Student: The target is a CpXC domain-containing protein from Bacteroidia, or possibly one domain of it: MRKLLCPQCKVPTLYVKNAQGERRSVYVTDDYRVVPRNEGESLEGFDLDTVYCMGCSWSGSPRRLVLR

The starting binder is a nanobody: QVQLVESGGGSVQAGGSLRLSCAASGRTSSIKYMAWFRQAPGKERENVAVIRIFSGKTYYAESVKGRFTISRDNAKNTVYLQMNSLKPEDTAVYYCAATVYYIADYTRPELYDYWGQGTQVTVSS

How does it sit on the target?

Tutor: All structures and binding effects here are computed predictions rather than experimental measurements. Numbering is sequential along each chain, with no antibody scheme.

The binder's CDR3 lies along a target strand, where Y102 and A104 form backbone hydrogen bonds with target V34 and Y32, respectively. Binder D105, R108 and L111 gather around target Y32, and binder D105 and D113 form salt bridges with target R63 and R33. CDR2 meets an acidic target loop through binder R52, F54, K57 and Y59.

Student: Let's call the best design so far the template. What do the binder substitutions F54Y and T107S do?

Tutor: Together they are predicted to improve binding, and this candidate becomes the template. Tyrosine 54 rests against target E44 as phenylalanine did, while serine 107 in CDR3 gives up a glancing contact with target R63. Neither observation explains the gain.

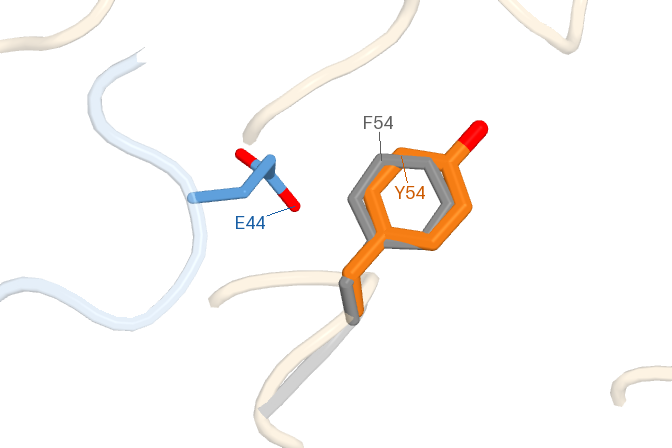
F54Y beside target E44, with the old side chain gray, the new one orange and target residues blue. Each close-up shows one of several predicted models, with close polar atoms joined by dashes; the text goes by what most predictions agree on, which may be fewer bonds.

Student: What about R52K in CDR2?

Tutor: It is predicted to bind far more weakly. Arginine hydrogen-bonds to the backbone of target L43 and F46 and leans on L48, whereas lysine makes no lasting contact. Positive charge alone seems insufficient. Arginine's broad guanidinium group is probably better suited to bridging the loop's carbonyls.

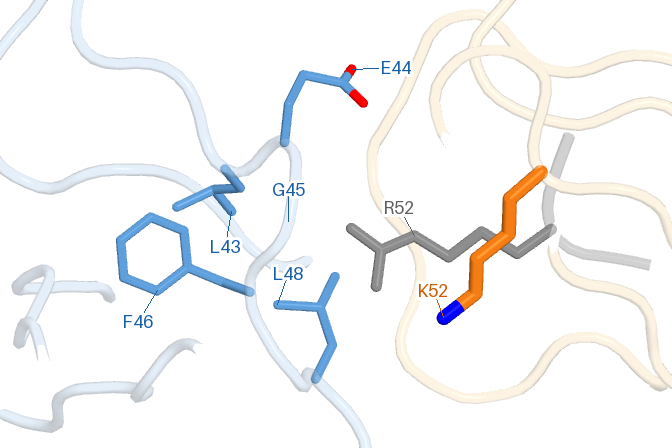
R52K with target L43, E44, G45, F46 and L48.

Student: And Y33S in CDR1?

Tutor: That candidate badly underperforms in silico. Binder Y33 only grazes target L48, but with serine that contact goes, and binder D105 and L111 lose their packing against target Y32. The large ring may act as a support for CDR3.

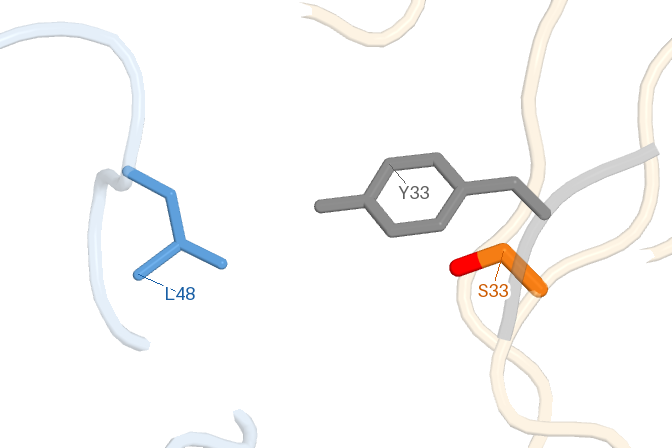
Y33S beside target L48.

Student: How does Y106F in CDR3 fare?

Tutor: It is predicted to bind more tightly and joins the template. Removing the hydroxyl costs a hydrogen bond to target D49, leaving phenylalanine without a regular target partner, and binder Y102 stops packing against target E44. These losses don't explain the gain, but they suggest that some interface hydrogen bonds are expendable.

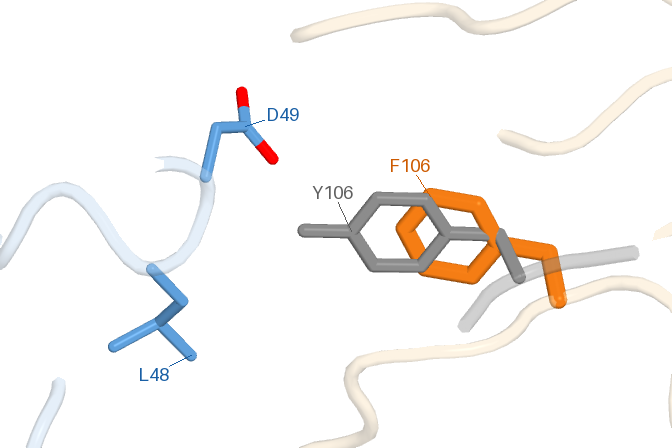
Y106F with target L48 and D49.

Student: Suppose Y54F and F106Y restore those starting residues?

Tutor: The pair is predicted to impair binding, so the template stands. Position 54 still touches target E44, tyrosine 106 recovers its hydrogen bond to target D49, and binder D105 gains a salt bridge to target R63. Added contacts need not mean a better design. The result fits the preference for phenylalanine at 106, though position 54 may contribute.

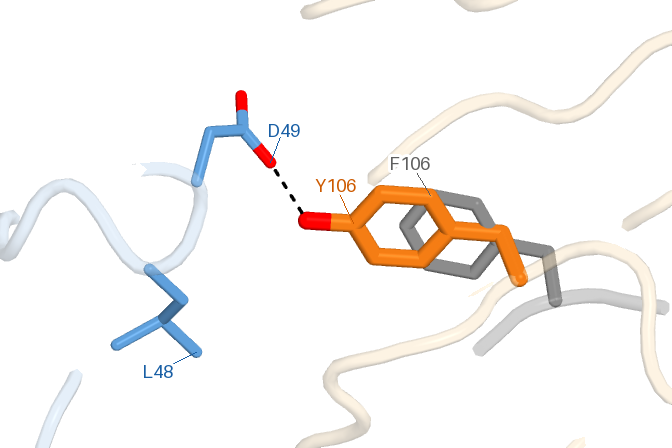
F106Y with target L48 and D49.

Student: What happens with Y54M and L111K?

Tutor: They are predicted to destabilize the complex greatly. Methionine still meets target E44. Lysine trades leucine's packing against target D31 and R33 for a hydrogen bond to the D31 backbone and contact with Y32, while binder R108 loses target Y32. Either losing the ring at 54 or placing a charge at 111 could be responsible.

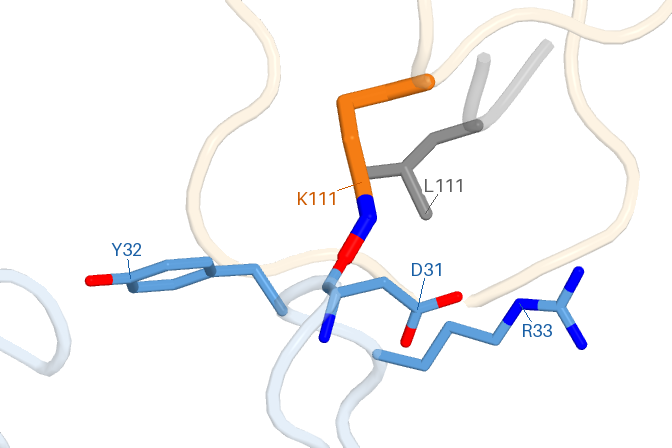
L111K with target D31, Y32 and R33.

Student: And Y102K in CDR3?

Tutor: Predicted binding is far weaker, and the candidate cannot be placed reliably on the target. Tyrosine lies against target L43 and L48 and hydrogen-bonds to E44. Lysine might seem suited to an acidic loop, but a flexible, charged chain probably cannot replace a ring against those leucines.

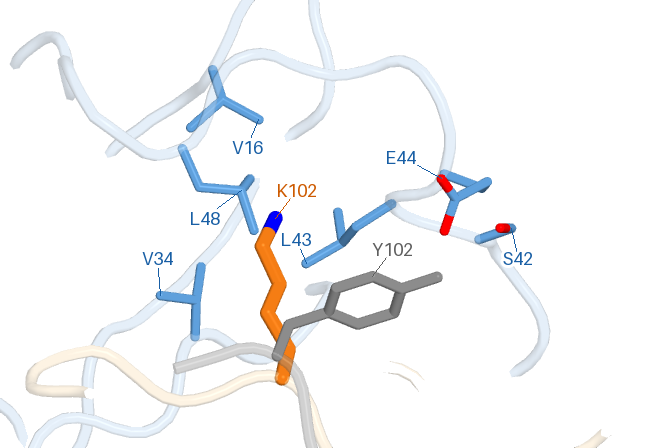
Y102K laid onto the earlier design's pose, with target V16, V34, S42, L43, E44 and L48.

Student: What comes of combining Y54W, Y101H and E110K?

Tutor: This candidate outperforms the template in silico, and all three substitutions carry forward. Tryptophan extends the contact from target E44 to G45, where the absence of a side chain may let a broad ring lie close. In CDR3, histidine 101 keeps tyrosine's contact with target R33, and position 110 has no persistent partner before or after, though lysine may suit the acidic site. Binder Y102 also gains packing against target V34 and a hydrogen bond to the L43 backbone. No single substitution can take the credit.

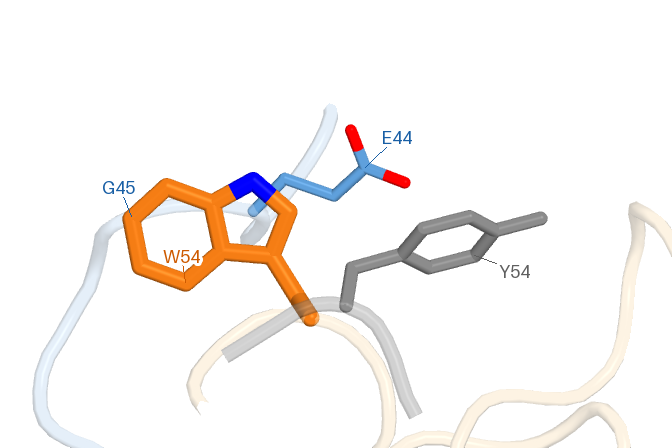
Y54W with target E44 and G45.

Student: How about W54F, I103F and R108L?

Tutor: The combination is predicted to impair binding severely. The smaller ring at 54 loses target G45, and leucine 108 loses arginine's contact with target Y32, as binder L111 also comes away from that residue. Phenylalanine 103 settles against target R33, where isoleucine only brushed the strand. That contact apparently fails to compensate, or the added bulk is itself a problem.

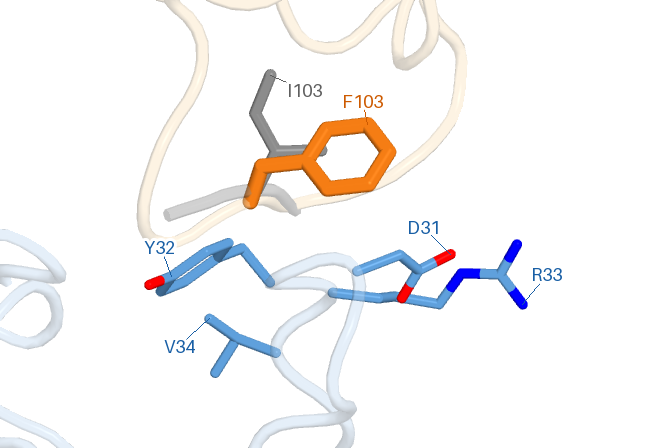
I103F with target D31, Y32, R33 and V34.

Student: What do R52N and Y102F do?

Tutor: They underperform in silico by a wide margin. The short asparagine loses arginine's hold on the target loop. Phenylalanine 102 keeps the backbone bond to target V34 and the contacts with L43 and L48, but lacks tyrosine's hydrogen bonds to target S42 and the backbone of L43 and E44. Both substitutions remove polar links to the same loop, so their effects cannot be separated.

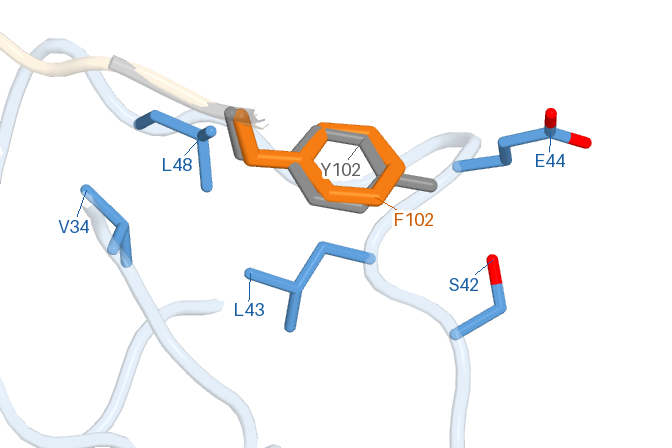
Y102F with target V34, S42, L43, E44 and L48.

Student: And H101Q alone?

Tutor: Predicted binding is essentially unchanged, and the template keeps histidine. Glutamine lies against target R33 just as histidine and tyrosine do, suggesting that this contact needs no aromatic ring.

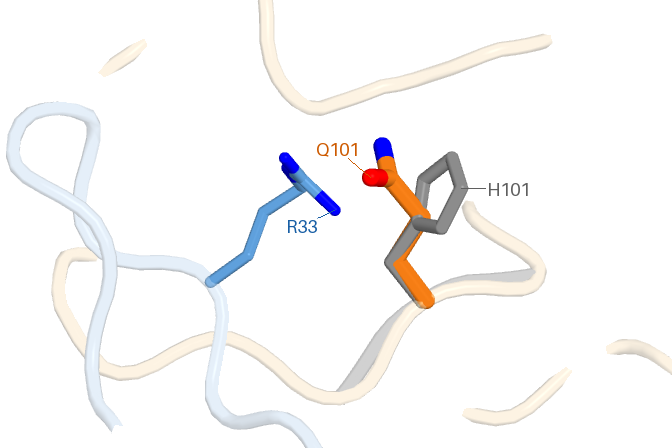
H101Q beside target R33.

Student: What about L111M?

Tutor: It is predicted to bind much more weakly. Methionine touches target D31 and Y32 as leucine does, although binder Y102 loses its hydrogen bond to the target E44 backbone. The local contacts don't explain so large an effect. Leucine's branched shape may help seat CDR3.

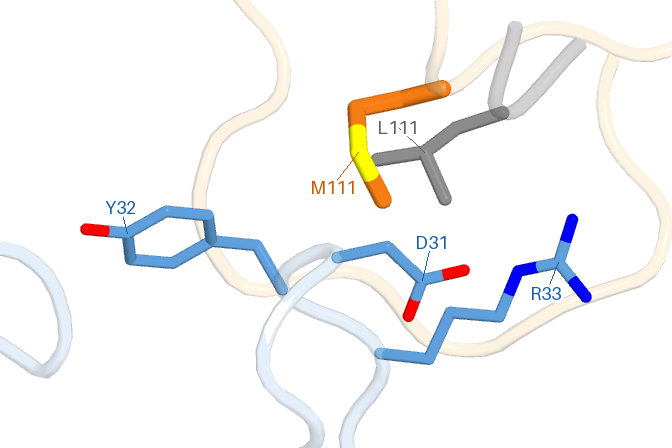
L111M with target D31, Y32 and R33.

Student: How does the candidate with Y59E and Y102L do?

Tutor: It underperforms heavily in silico, with no dependable binding arrangement. In the template, binder Y59 hydrogen-bonds to target D49, which glutamate could repel. Leucine at 102 has neither the ring nor the hydroxyl that tyrosine brings to the target loop. Both explanations are inferences from the old contacts.

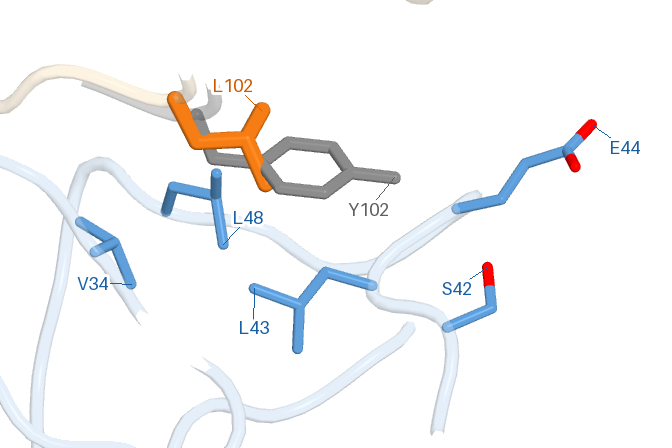
Y102L with target V34, S42, L43, E44 and L48.

Student: And K57R with L111F?

Tutor: These are predicted to destabilize the complex markedly. Arginine extends lysine's salt bridging from target D49 to D47 as well, and phenylalanine still meets target D31 and Y32. However, binder R108 loses target Y32. The bulkier ring may crowd that patch, but neither substitution is isolated here.

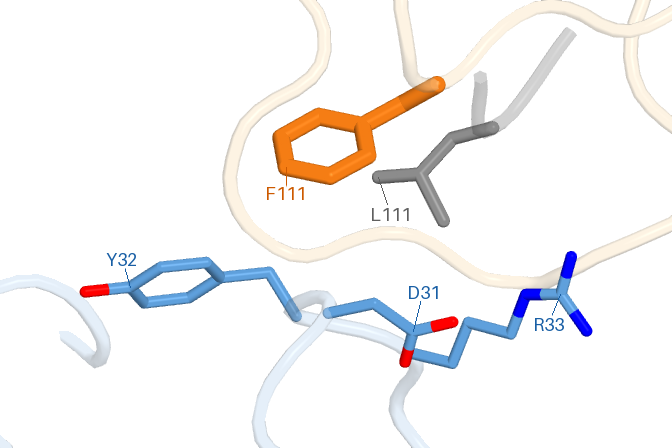
L111F with target D31, Y32 and R33.

Student: What does the reversal S107T do?

Tutor: It is predicted to impair binding sharply. Neither residue keeps a regular contact with the target, yet binder Y59 loses target D49, and binder R52 loses its hydrogen bond to the target L43 backbone. Threonine's extra methyl group may disturb how the binder's loops fit together. In this template, serine seems to matter indirectly.

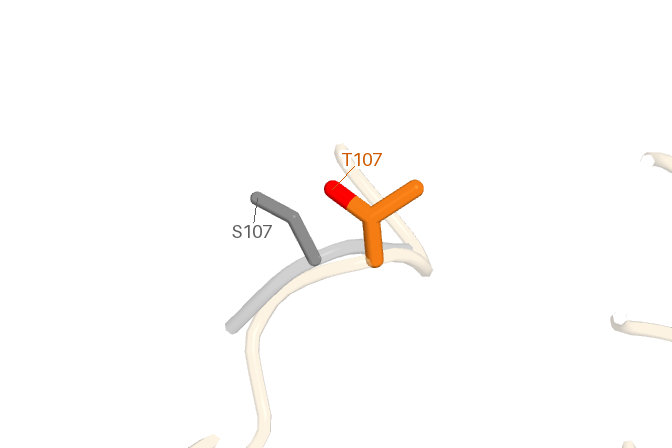
S107T, with the old binder laid onto the new pose and no target residue near enough to draw.

Student: What about Y59F and L111P?

Tutor: Much weaker binding is predicted. Phenylalanine 59 loses both the hydrogen bond and the packing with target D49, and proline only skims target D31 and R33. Binder K110 picks up target D31, but binder R52 lets go of the target loop. The missing hydroxyl, proline's constrained backbone, or both may shift the interface.

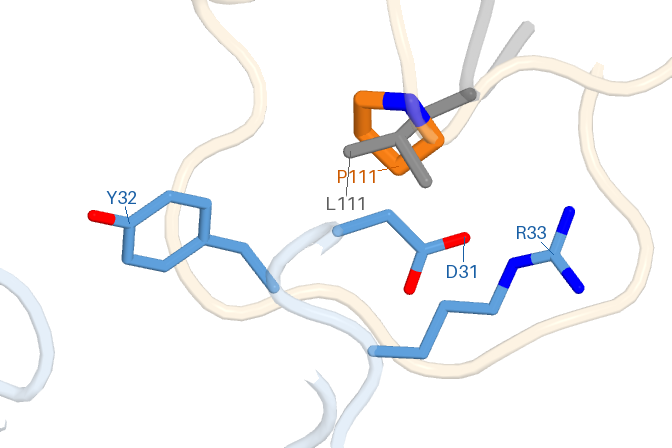
L111P with target D31, Y32 and R33.

Student: How do R52Y and K57S fare?

Tutor: They are predicted to destabilize the complex substantially. Tyrosine 52 hydrogen-bonds to target E44 in place of arginine's contacts with L43, F46 and L48. Serine 57, short and neutral, loses the salt bridge to target D49. Removing both positive charges probably suits this acidic loop poorly.

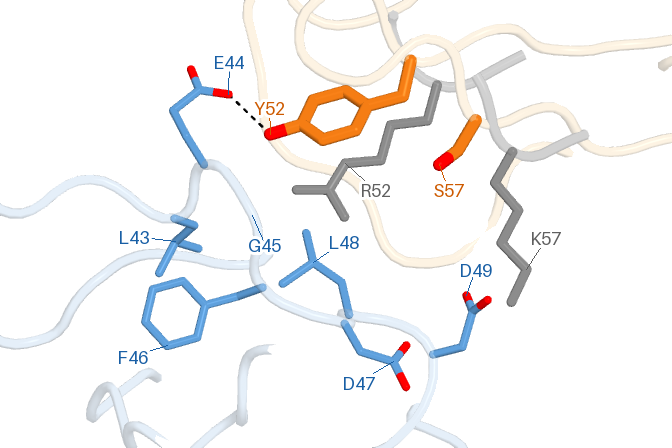
R52Y and K57S with the target loop from L43 to D49.

Student: And K57F, H101N and L111F together?

Tutor: That candidate greatly underperforms in silico, and its position on the target is too uncertain to describe contacts. Phenylalanine 57 cannot form lysine's salt bridge to target D49, asparagine 101 may fit target R33 less well, and phenylalanine 111 adds bulk beside target Y32. Any of these could contribute.

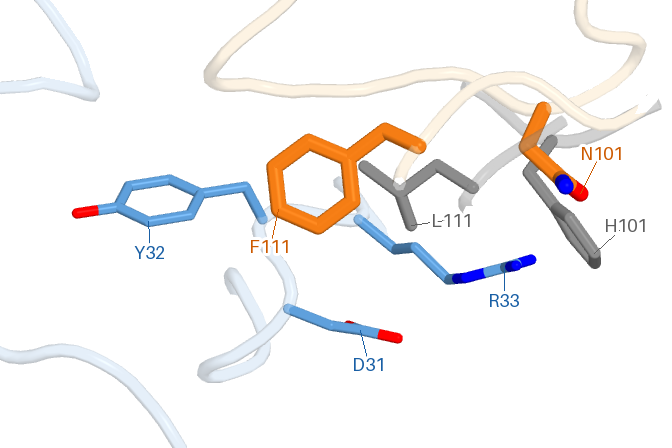
L111F and H101N with target D31, Y32 and R33.

Student: Which design is best overall?

Tutor: The template carrying F54W, Y101H, Y106F, T107S and E110K, which is predicted to bind far more tightly than the start, with a confidently modelled interface: QVQLVESGGGSVQAGGSLRLSCAASGRTSSIKYMAWFRQAPGKERENVAVIRIWSGKTYYAESVKGRFTISRDNAKNTVYLQMNSLKPEDTAVYYCAATVHYIADFSRPKLYDYWGQGTQVTVSS

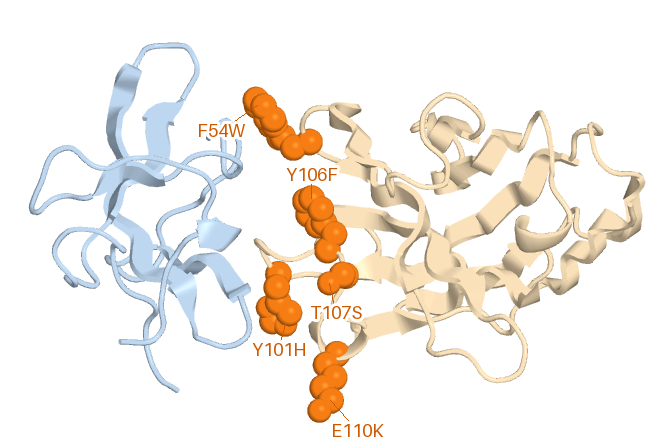
The whole final complex, with the target pale blue, the binder pale orange and side chains that differ from the start as orange spheres.

Student: So what does this target want from a binder?

Tutor: Against the target's acidic loop, the predictions favor binder R52 to bond with the backbone and Y102 to combine ring packing with hydrogen bonding. The favored design also lays W54 over target E44 and G45 and directs binder K57 and Y59 at target D49, though the evidence for those three comes from combined substitutions.

Along the target strand, the predictions favor keeping the backbone pairing of binder Y102 and A104, with binder D105, R108 and especially L111 around target Y32. Binder position 101 accepts histidine or glutamine. Behind the interface, they favor tyrosine at 33, phenylalanine at 106 and a small serine at 107.

They argue against removing the ring at 102, stripping positive charge from CDR2, and assuming that similar side chains are interchangeable: R52K, L111M and S107T each carry a large predicted cost.